The target was the sporulation initiation factor Spo0A C-terminal domain-containing protein from Eubacteriales.

Target sequence: MVDPTVENKLRSLGLMGNYQGYHCLVYSVHLIQADDTYLDMATKRLYPEVARFFGMNPGAVDSAMRTAISLCCTRCQAQVSQMCEGKARPTVTEFLHGLVKQLAE

Starting minibinder sequence: SNADKSPEERLEAAKQIILKMARSMSSPKVPYRTYQSLKEKMPKTVDEMIAIFQKHKAAAEAE

Modelled complex:
Amino acid sequence: MVDPTVENKLRSLGLMGNYQGYHCLVYSVHLIQADDTYLDMATKRLYPEVARFFGMNPGAVDSAMRTAISLCCTRCQAQVSQMCEGKARPTVTEFLHGLVKQLAE
Amino acid sequence: SNADKSPEERLEAAKQIILKMARSMSSPKVPYRTYQSLKEKMPKTVDEMIAIFQKHKAAAEAE
């Protein structure tokens, strides 16, 4: 029995829990699943809330997530592109949108 | 939408998200201790809940 979690999806894209961006992405998905306006207002709502949770500043959150996404693009580009409407190098919000959409399927 | 939720509903939703994050940590002590502390202390704000989670996460990392 496979447990469909955001963690399992990120690991399938080559990203593991030794990266801070992994944990930031996991928390972001939970926030967006509870309130999708977090995705629409990433700079004003998502980044500050993730930063608050991890004791980081919002710029560090953005950087950590971009680094983690870049790793996924390097290791699993075809899968990332398929998840993100064909984009080879999705933005943080495009990646999160793709993740949330796929987890809802 | 989040605007339609009572303060109690928002606090419960935040608690469930924090417990999901605790289960995502490598140490099984983090979810157990976080759950017990949330139950015992009955925090009234999200900031208090985050502090509880972060304390147990930090303690597990120090081991």
């Amino acid at each position: 029995m496979v447990d469909p979690t955001v963690e399992n999806k990120l690991r399938s894209l080559g990203l593991m829990g030794n990266y801070q961006g992994y944990h930031c992405l996991v928390y972001s998905v939970h926030l967006i699943q509870a309130d999708d306006t977090y995705l629409d207002m990433a700079t004003k709502r998502l980044y500050p809330e993730v930063a608050r949770f991890f004791g980081m500043n919002p710029g560090a959150v953005d950087s950590a997530m971009r680094t983690a996404i870049s790793l996924c693009c390097t290791r699993c580009q075809a899968q990332v592109s398929q998840m993100c409407e064909g984009k080879a190098r999705p933005t943080v919000t495009e990646f999160l949108h793709g993740l949330v959409k796929q987890l809802a399927e | 939408s989040n605007a339609d939720k009572s303060p109690e509903e928002r606090l419960e939703a935040a608690k469930q998200i924090i417990l999901k994050m605790a289960r995502s940590m490598s140490s099984p002590k983090v979810p157990y201790r976080t759950y017990q502390s949330l139950k015992e202390k009955m925090p009234k704000t999200v900031d208090e809940m985050i502090a509880i989670f972060q304390k147990h996460k930090a303690a597990a990392e120090a081991e």

All structures and binding outcomes described here were predicted by computation rather than measured.

## Trial 1: A14R and S24L

When it came to A14R with S24L, predicted binding got far worse than for the starting design. Both positions lay in the binder's first helix, where A14 had made no steady contact and S24 had rested against target E7. The variant could not be placed on the target with confidence, and this trial alone could not show which larger side chain was responsible. The starting design remained the current lead.

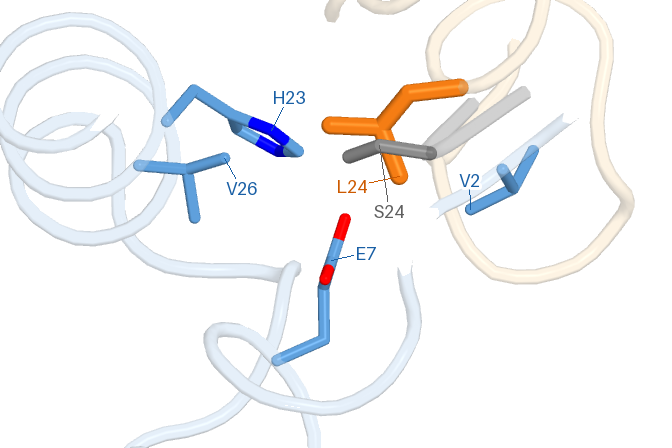
S24L beside target V2, E7, H23 and V26, with the old side chain in gray, the new one in orange and the target's residues in blue. Throughout, dashed lines are the polar contacts of just the one model drawn; the text goes by what most predictions agree on, which may be fewer bonds.

## Trial 2: A14R

With A14R alone, binding was expected to be comparable to the current lead's. Unlike alanine, the arginine reached from the first helix to target L31, hydrogen-bonded to target Y38 and formed a salt bridge with target E49. It also came near the positive charge of target R52, which may have offset some of the benefit. The change was not kept.

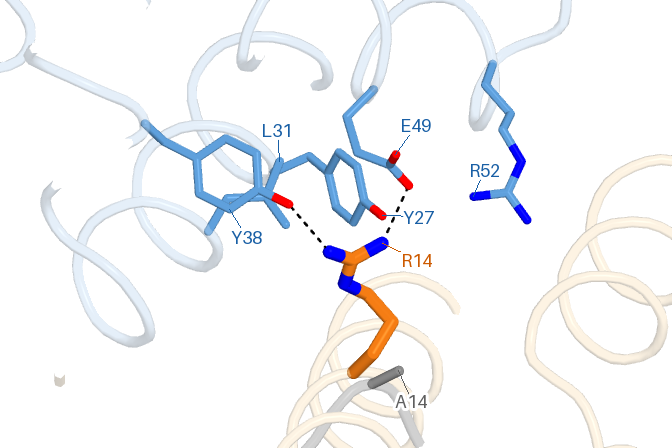
A14R with target Y27, L31, Y38, E49 and R52.

## Trial 3: I17Y and V46W

For I17Y with V46W, the predicted consequence was much worse binding. Binder I17, in the first helix, had nestled against target Y27, H30 and L31, while binder V46, in the third, had only grazed target R52. No reliable bound arrangement emerged. The bulky aromatic rings may have crowded the interface, though their effects were not separated, and both were dropped.

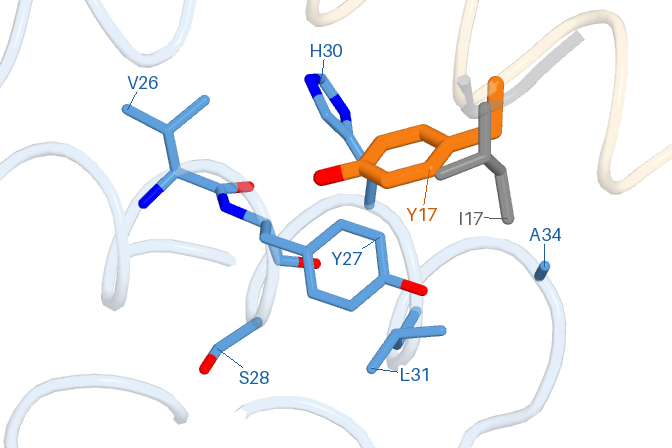
I17Y laid onto the earlier design's pose, near target Y27, H30 and L31.

## Trial 4: S24L

Computationally, the binder carrying only S24L bound far less favorably than the current lead. Replacing the first-helix serine beside target E7 was enough to leave the binding mode uncertain, so it could also account for the first trial's result. A small polar group probably suited the neighboring carboxylate better than a larger hydrophobic one. Serine stayed.

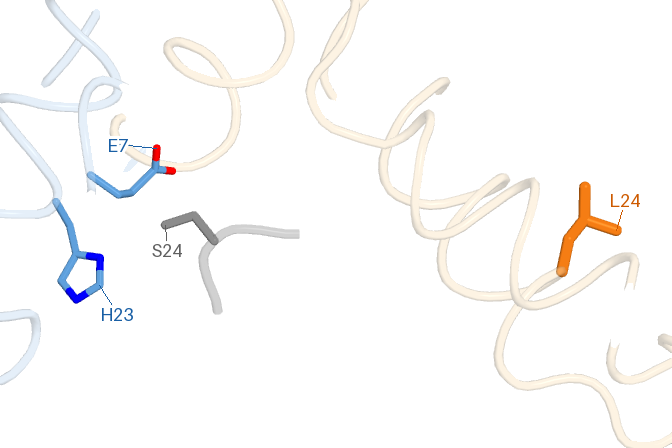
S24L laid onto the earlier design's pose, beside target E7 and H23.

## Trial 5: P31Y

As for P31Y, predicted binding got far better. Neither proline nor tyrosine at this second-helix position made steady contact with the target, although binder M25 newly settled against target F54. The benefit was presumably indirect: proline restricts the backbone, and exchanging it for tyrosine may have adjusted how the binder's helices sat together. This variant became the current lead.

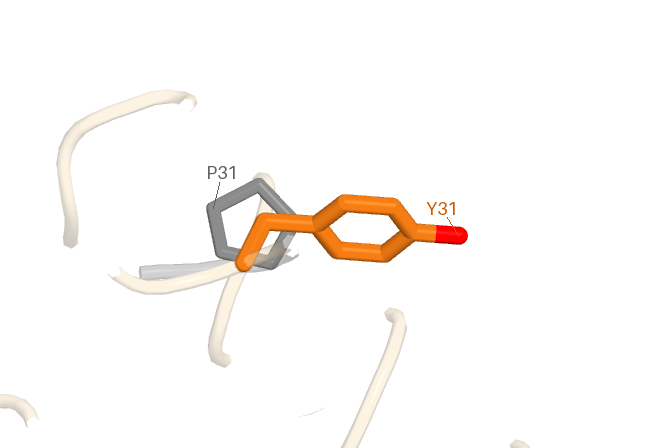
P31Y, with no target residue close enough to be drawn.

## Trial 6: A14R and L38F

With A14R and L38F added, binding was expected to be far better than the current lead's. In the first helix, R14 again supplied what alanine lacked: contact with target L31, a hydrogen bond to target Y38 and a salt bridge with target E49, still near target R52. Position 38, in the binder's second helix, had no steady target contact before or after. Elsewhere, binder I18 regained contact with target F53, and binder I50 met target R52.

Since A14R had been neutral in the starting design, the gain may have come from L38F, from the arginine working better alongside Y31, or from the combination. Both changes joined P31Y in the current lead.

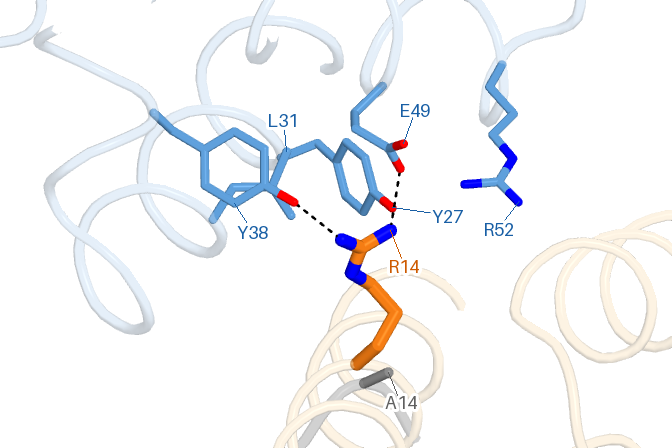
A14R among target Y27, L31, Y38, E49 and R52.

## Trial 7: K5S

The predicted consequence of K5S was that binding held. The binder's loop lysine had hydrogen-bonded to the backbone of target A34, whereas serine made no lasting contact, and binder N2 also lost its hydrogen bond to target D35. These loop bonds apparently contributed little, perhaps because water could replace them. The current lead was unchanged.

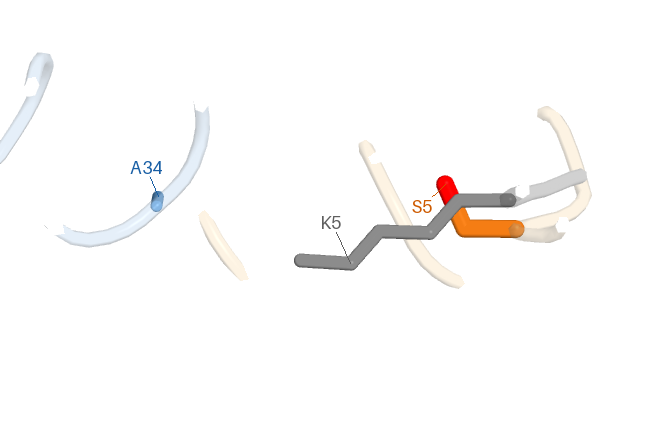
K5S beside target A34.

## Trial 8: M21I and D47Y

Computationally, the binder carrying M21I and D47Y bound far less favorably than the current lead. Binder M21, in the first helix, had lain against target V26, Y27 and F53, and binder D47, in the third, had formed a salt bridge with target R52. The variant found no dependable placement. Branched isoleucine may have fitted poorly where flexible methionine had reached, and tyrosine removed the charge facing the arginine. Either could have caused the loss, and neither was kept.

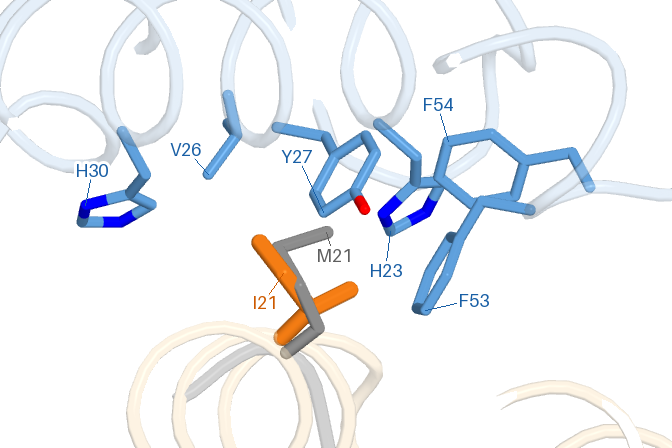
M21I with nearby target residues, including V26, Y27 and F53.

## Trial 9: I17A

When it came to I17A, predicted binding got far worse. Alanine removed most of the first-helix side chain that had fitted against target Y27, H30 and L31, and the complex could no longer be modelled with confidence. The isoleucine therefore appeared to be a hydrophobic anchor, and it was retained. The earlier tyrosine variant was consistent with a need for a close fit here, although it had also carried V46W.

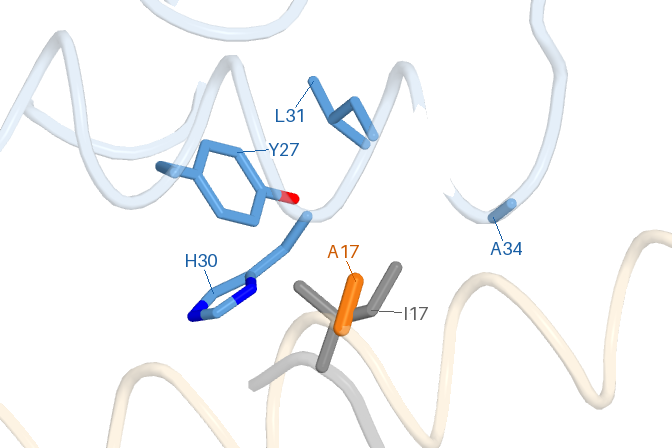
I17A with target Y27, H30, L31 and A34.

## Trial 10: R23K and K39E

With R23K and K39E, binding was expected to be comparable to the current lead's. Binder positions 23, in the first helix, and 39, in the second, had no persistent target contact before or after. That probably explained why a conservative swap and a charge reversal were tolerated together. Neither was carried forward.

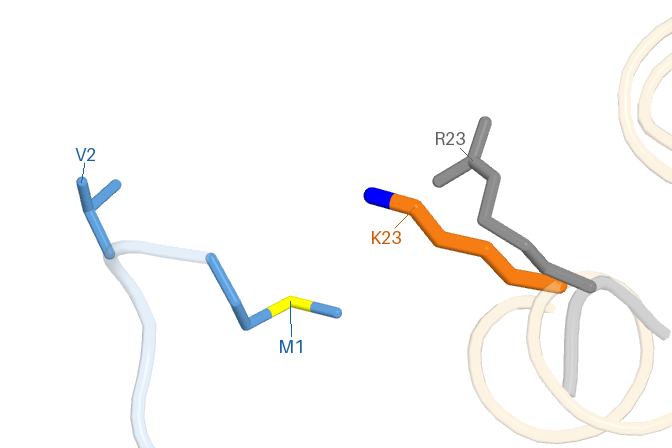
R23K near target M1 and V2.

## Trial 11: R23E and I50V

For R23E with I50V, the prediction was that binding worsened. In the binder's third helix, I50 had touched target R52 and F53, but the shorter valine reached only the phenylalanine. Binder R14 was also no longer close to target R52, while position 23 in the first helix still made no steady contact. Reduced packing was a plausible cause, though a longer-range effect of the charge reversal could not be excluded. The pair was set aside.

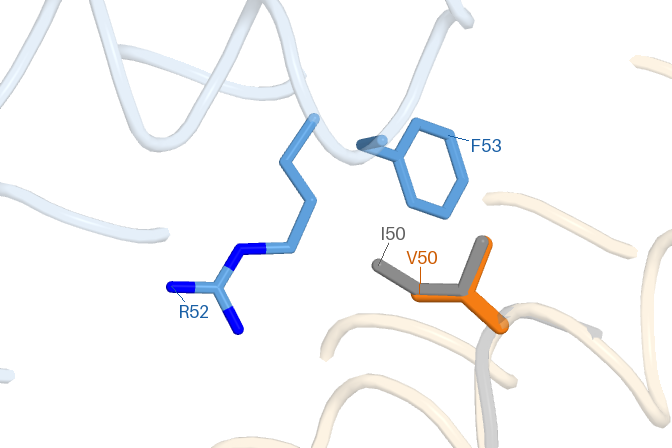
I50V beside target R52 and F53.

## Trial 12: Q16K and S37E

Computationally, the binder carrying Q16K and S37E bound comparably to the current lead. The changes added a positive charge to the first helix and a negative one to the second. Neither the old nor the new side chains engaged the target, so the charges seemingly had no partners across the interface. The current lead stood.

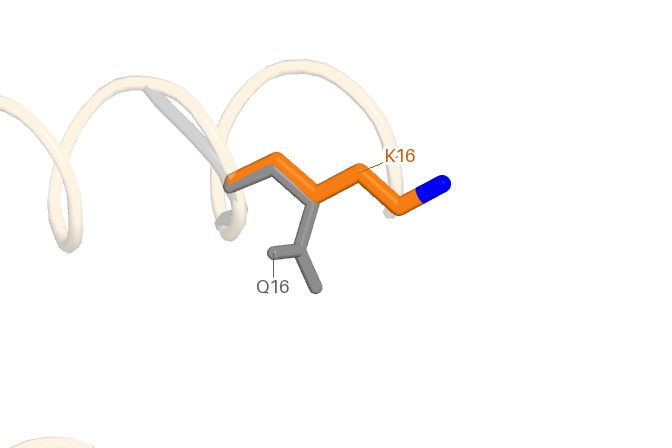
Q16K, with no target residue near enough to be shown.

## Trial 13: R14S and S24N

As for R14S with S24N, both in the first helix, predicted binding got far worse. Serine at binder position 14 lost the arginine's contacts with target L31, Y38 and E49, and binder M25 came away from target F53. Asparagine preserved the hydrogen bond that binder S24 made to target E7 in the current lead. Losing the arginine was thus the likelier cause, though it was not tested separately. Both changes were discarded.

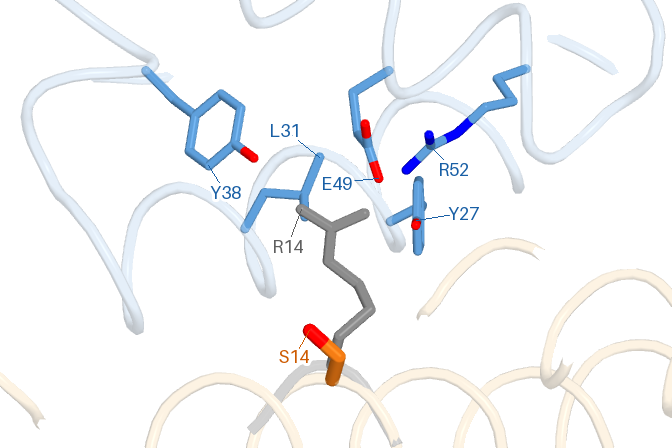
R14S with target Y27, L31, Y38, E49 and R52.

## Trial 14: Q54K

With Q54K, binding was expected to be much the same. At this third-helix position, glutamine and lysine each hydrogen-bonded to the backbone of target F53. A long side chain able to donate a hydrogen bond seemed to serve whether or not it was charged. The current lead kept glutamine.

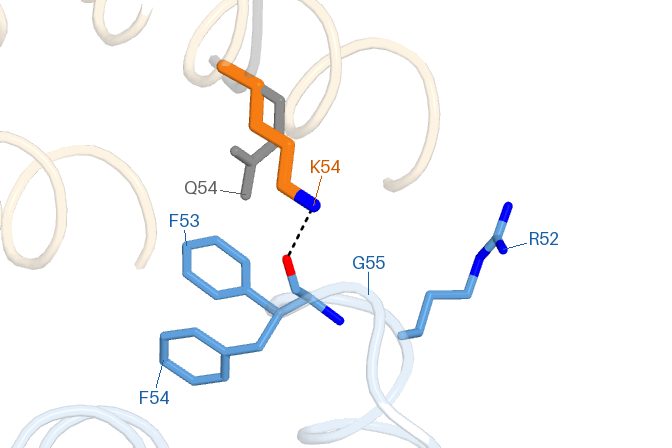
Q54K near target R52, F53, F54 and G55.

## Trial 15: S24L and V46A

The predicted consequence of S24L with V46A was worse binding. This time the first-helix leucine could be placed, lying against target E7, Y22, H23 and V26, but serine's hydrogen bond to E7 was gone. In the third helix, alanine lost the contact that V46 had made with target R52. The added packing, including binder M21 against target H23, apparently did not make up for one or both losses. Neither change was adopted.

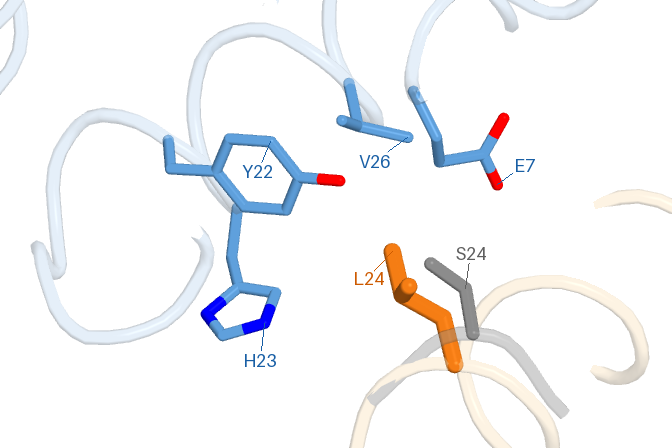
S24L with target E7, Y22, H23 and V26.

## Trial 16: D47E

Computationally, the binder carrying D47E bound comparably to the current lead. Glutamate maintained the third helix's salt bridge with target R52 and also leaned against that residue. The negative charge probably mattered more than the length of the side chain bearing it. Aspartate was retained.

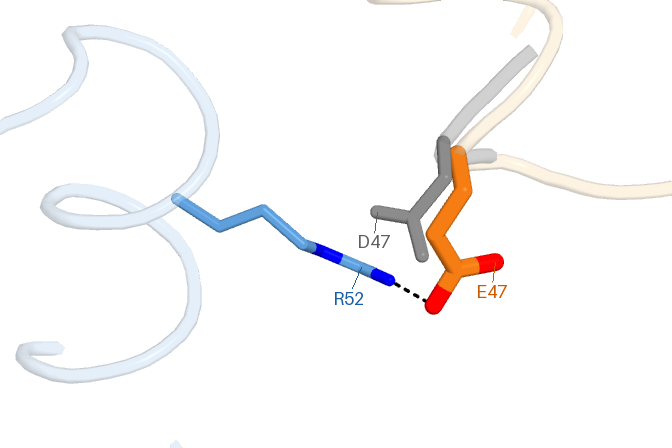
D47E beside target R52.

## Trial 17: R14P and F53I

When it came to the binder changes R14P and F53I, predicted binding got far worse. Proline gave up the arginine's contacts with target L31, Y38 and E49 and, lacking a backbone amide hydrogen, may have distorted the first helix. In the third helix, isoleucine still touched target F53, as the binder's phenylalanine had. Binder N2 also parted from target D35, and binder M25 from target F54. The result echoed the earlier loss of R14, but F53I could have contributed, and both were dropped.

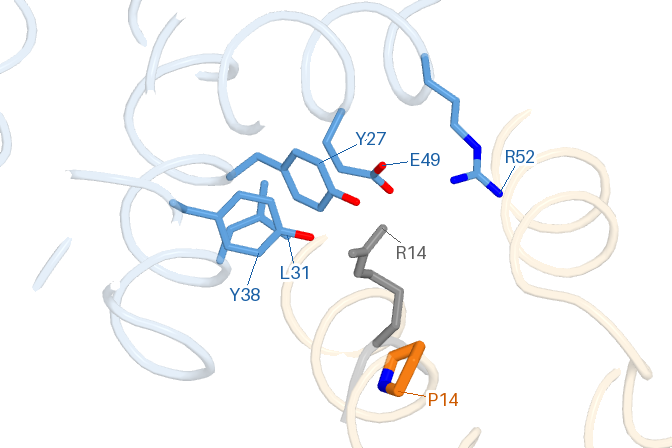
R14P with target Y27, L31, Y38, E49 and R52.

## Trial 18: K5M and R23M

With K5M and R23M, binding was expected to be comparable to the current lead's. In the binder's loop, methionine rested against target A34 instead of hydrogen-bonding to its backbone, and binder N2 lost contact with target D35. Position 23 in the first helix remained unengaged. The loop's exact contacts again seemed dispensable, and the changes were not kept.

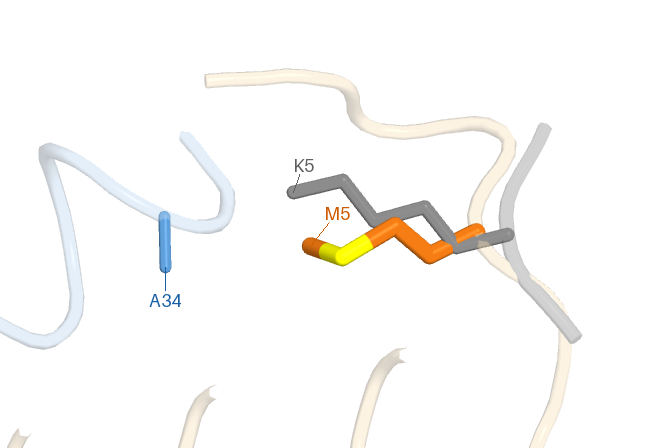
K5M beside target A34.

## Trial 19: N2D

For N2D, the prediction was that binding held. The binder's loop residue still touched target D35, but its hydrogen bond gave way to a pairing of negative charges. Flexibility or surrounding water may have softened the repulsion, though the contacts did not settle this. The current lead was unchanged.

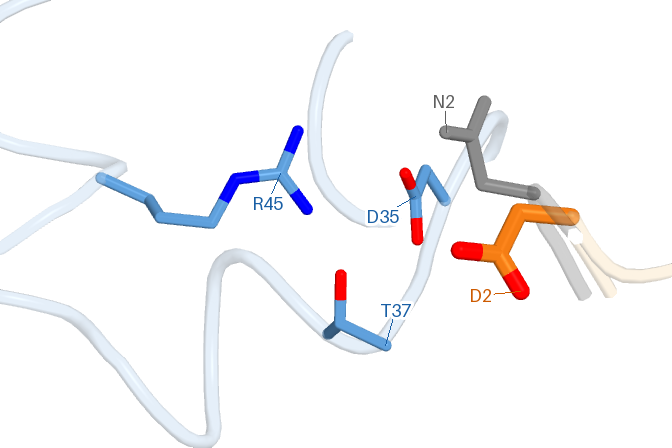
N2D near target D35, T37 and R45.

## The resulting design

The best design overall came from trial 6 and carried A14R, P31Y and L38F. It was predicted to bind far better than the starting design, and its interface was modelled with confidence.

Final sequence: SNADKSPEERLEARKQIILKMARSMSSPKVYYRTYQSFKEKMPKTVDEMIAIFQKHKAAAEAE

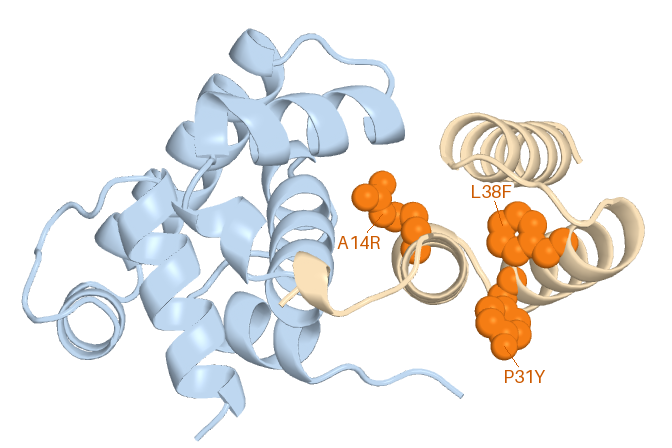
The final complex, with the target in pale blue, the binder in pale orange and the side chains that differ from the start as orange spheres.

## What the predictions favored

The predictions favored hydrophobic side chains fitted against target V26, Y27, H30, L31 and F53. Binder I17 had the clearest support, since shortening it alone was very costly. Binder I18, M21, M25, I50 and F53 completed that surface, with V46 against target R52. Variants altering binder M21, V46, I50 or F53 all fared worse, though always with a second change present.

Around this patch, the favored design had arginine at binder position 14 facing target Y38 and E49, and a small polar serine at 24 facing target E7. Either acidic residue served at binder position 47 opposite target R52, as did glutamine or lysine at 54 for the backbone of target F53. In the second helix, Y31 improved predicted binding without steady target contact, while F38 was supported only together with R14. Binder positions 2, 5, 16, 37 and 39 tolerated the changes tried, and 23 accepted lysine or methionine.

The predictions argued most directly against alanine at binder position 17 and leucine at 24. On the weaker evidence of paired changes, they also disfavored removing R14, placing large aromatics at 17, 46 or 47, putting isoleucine at 21 or 53, and shortening V46 or I50.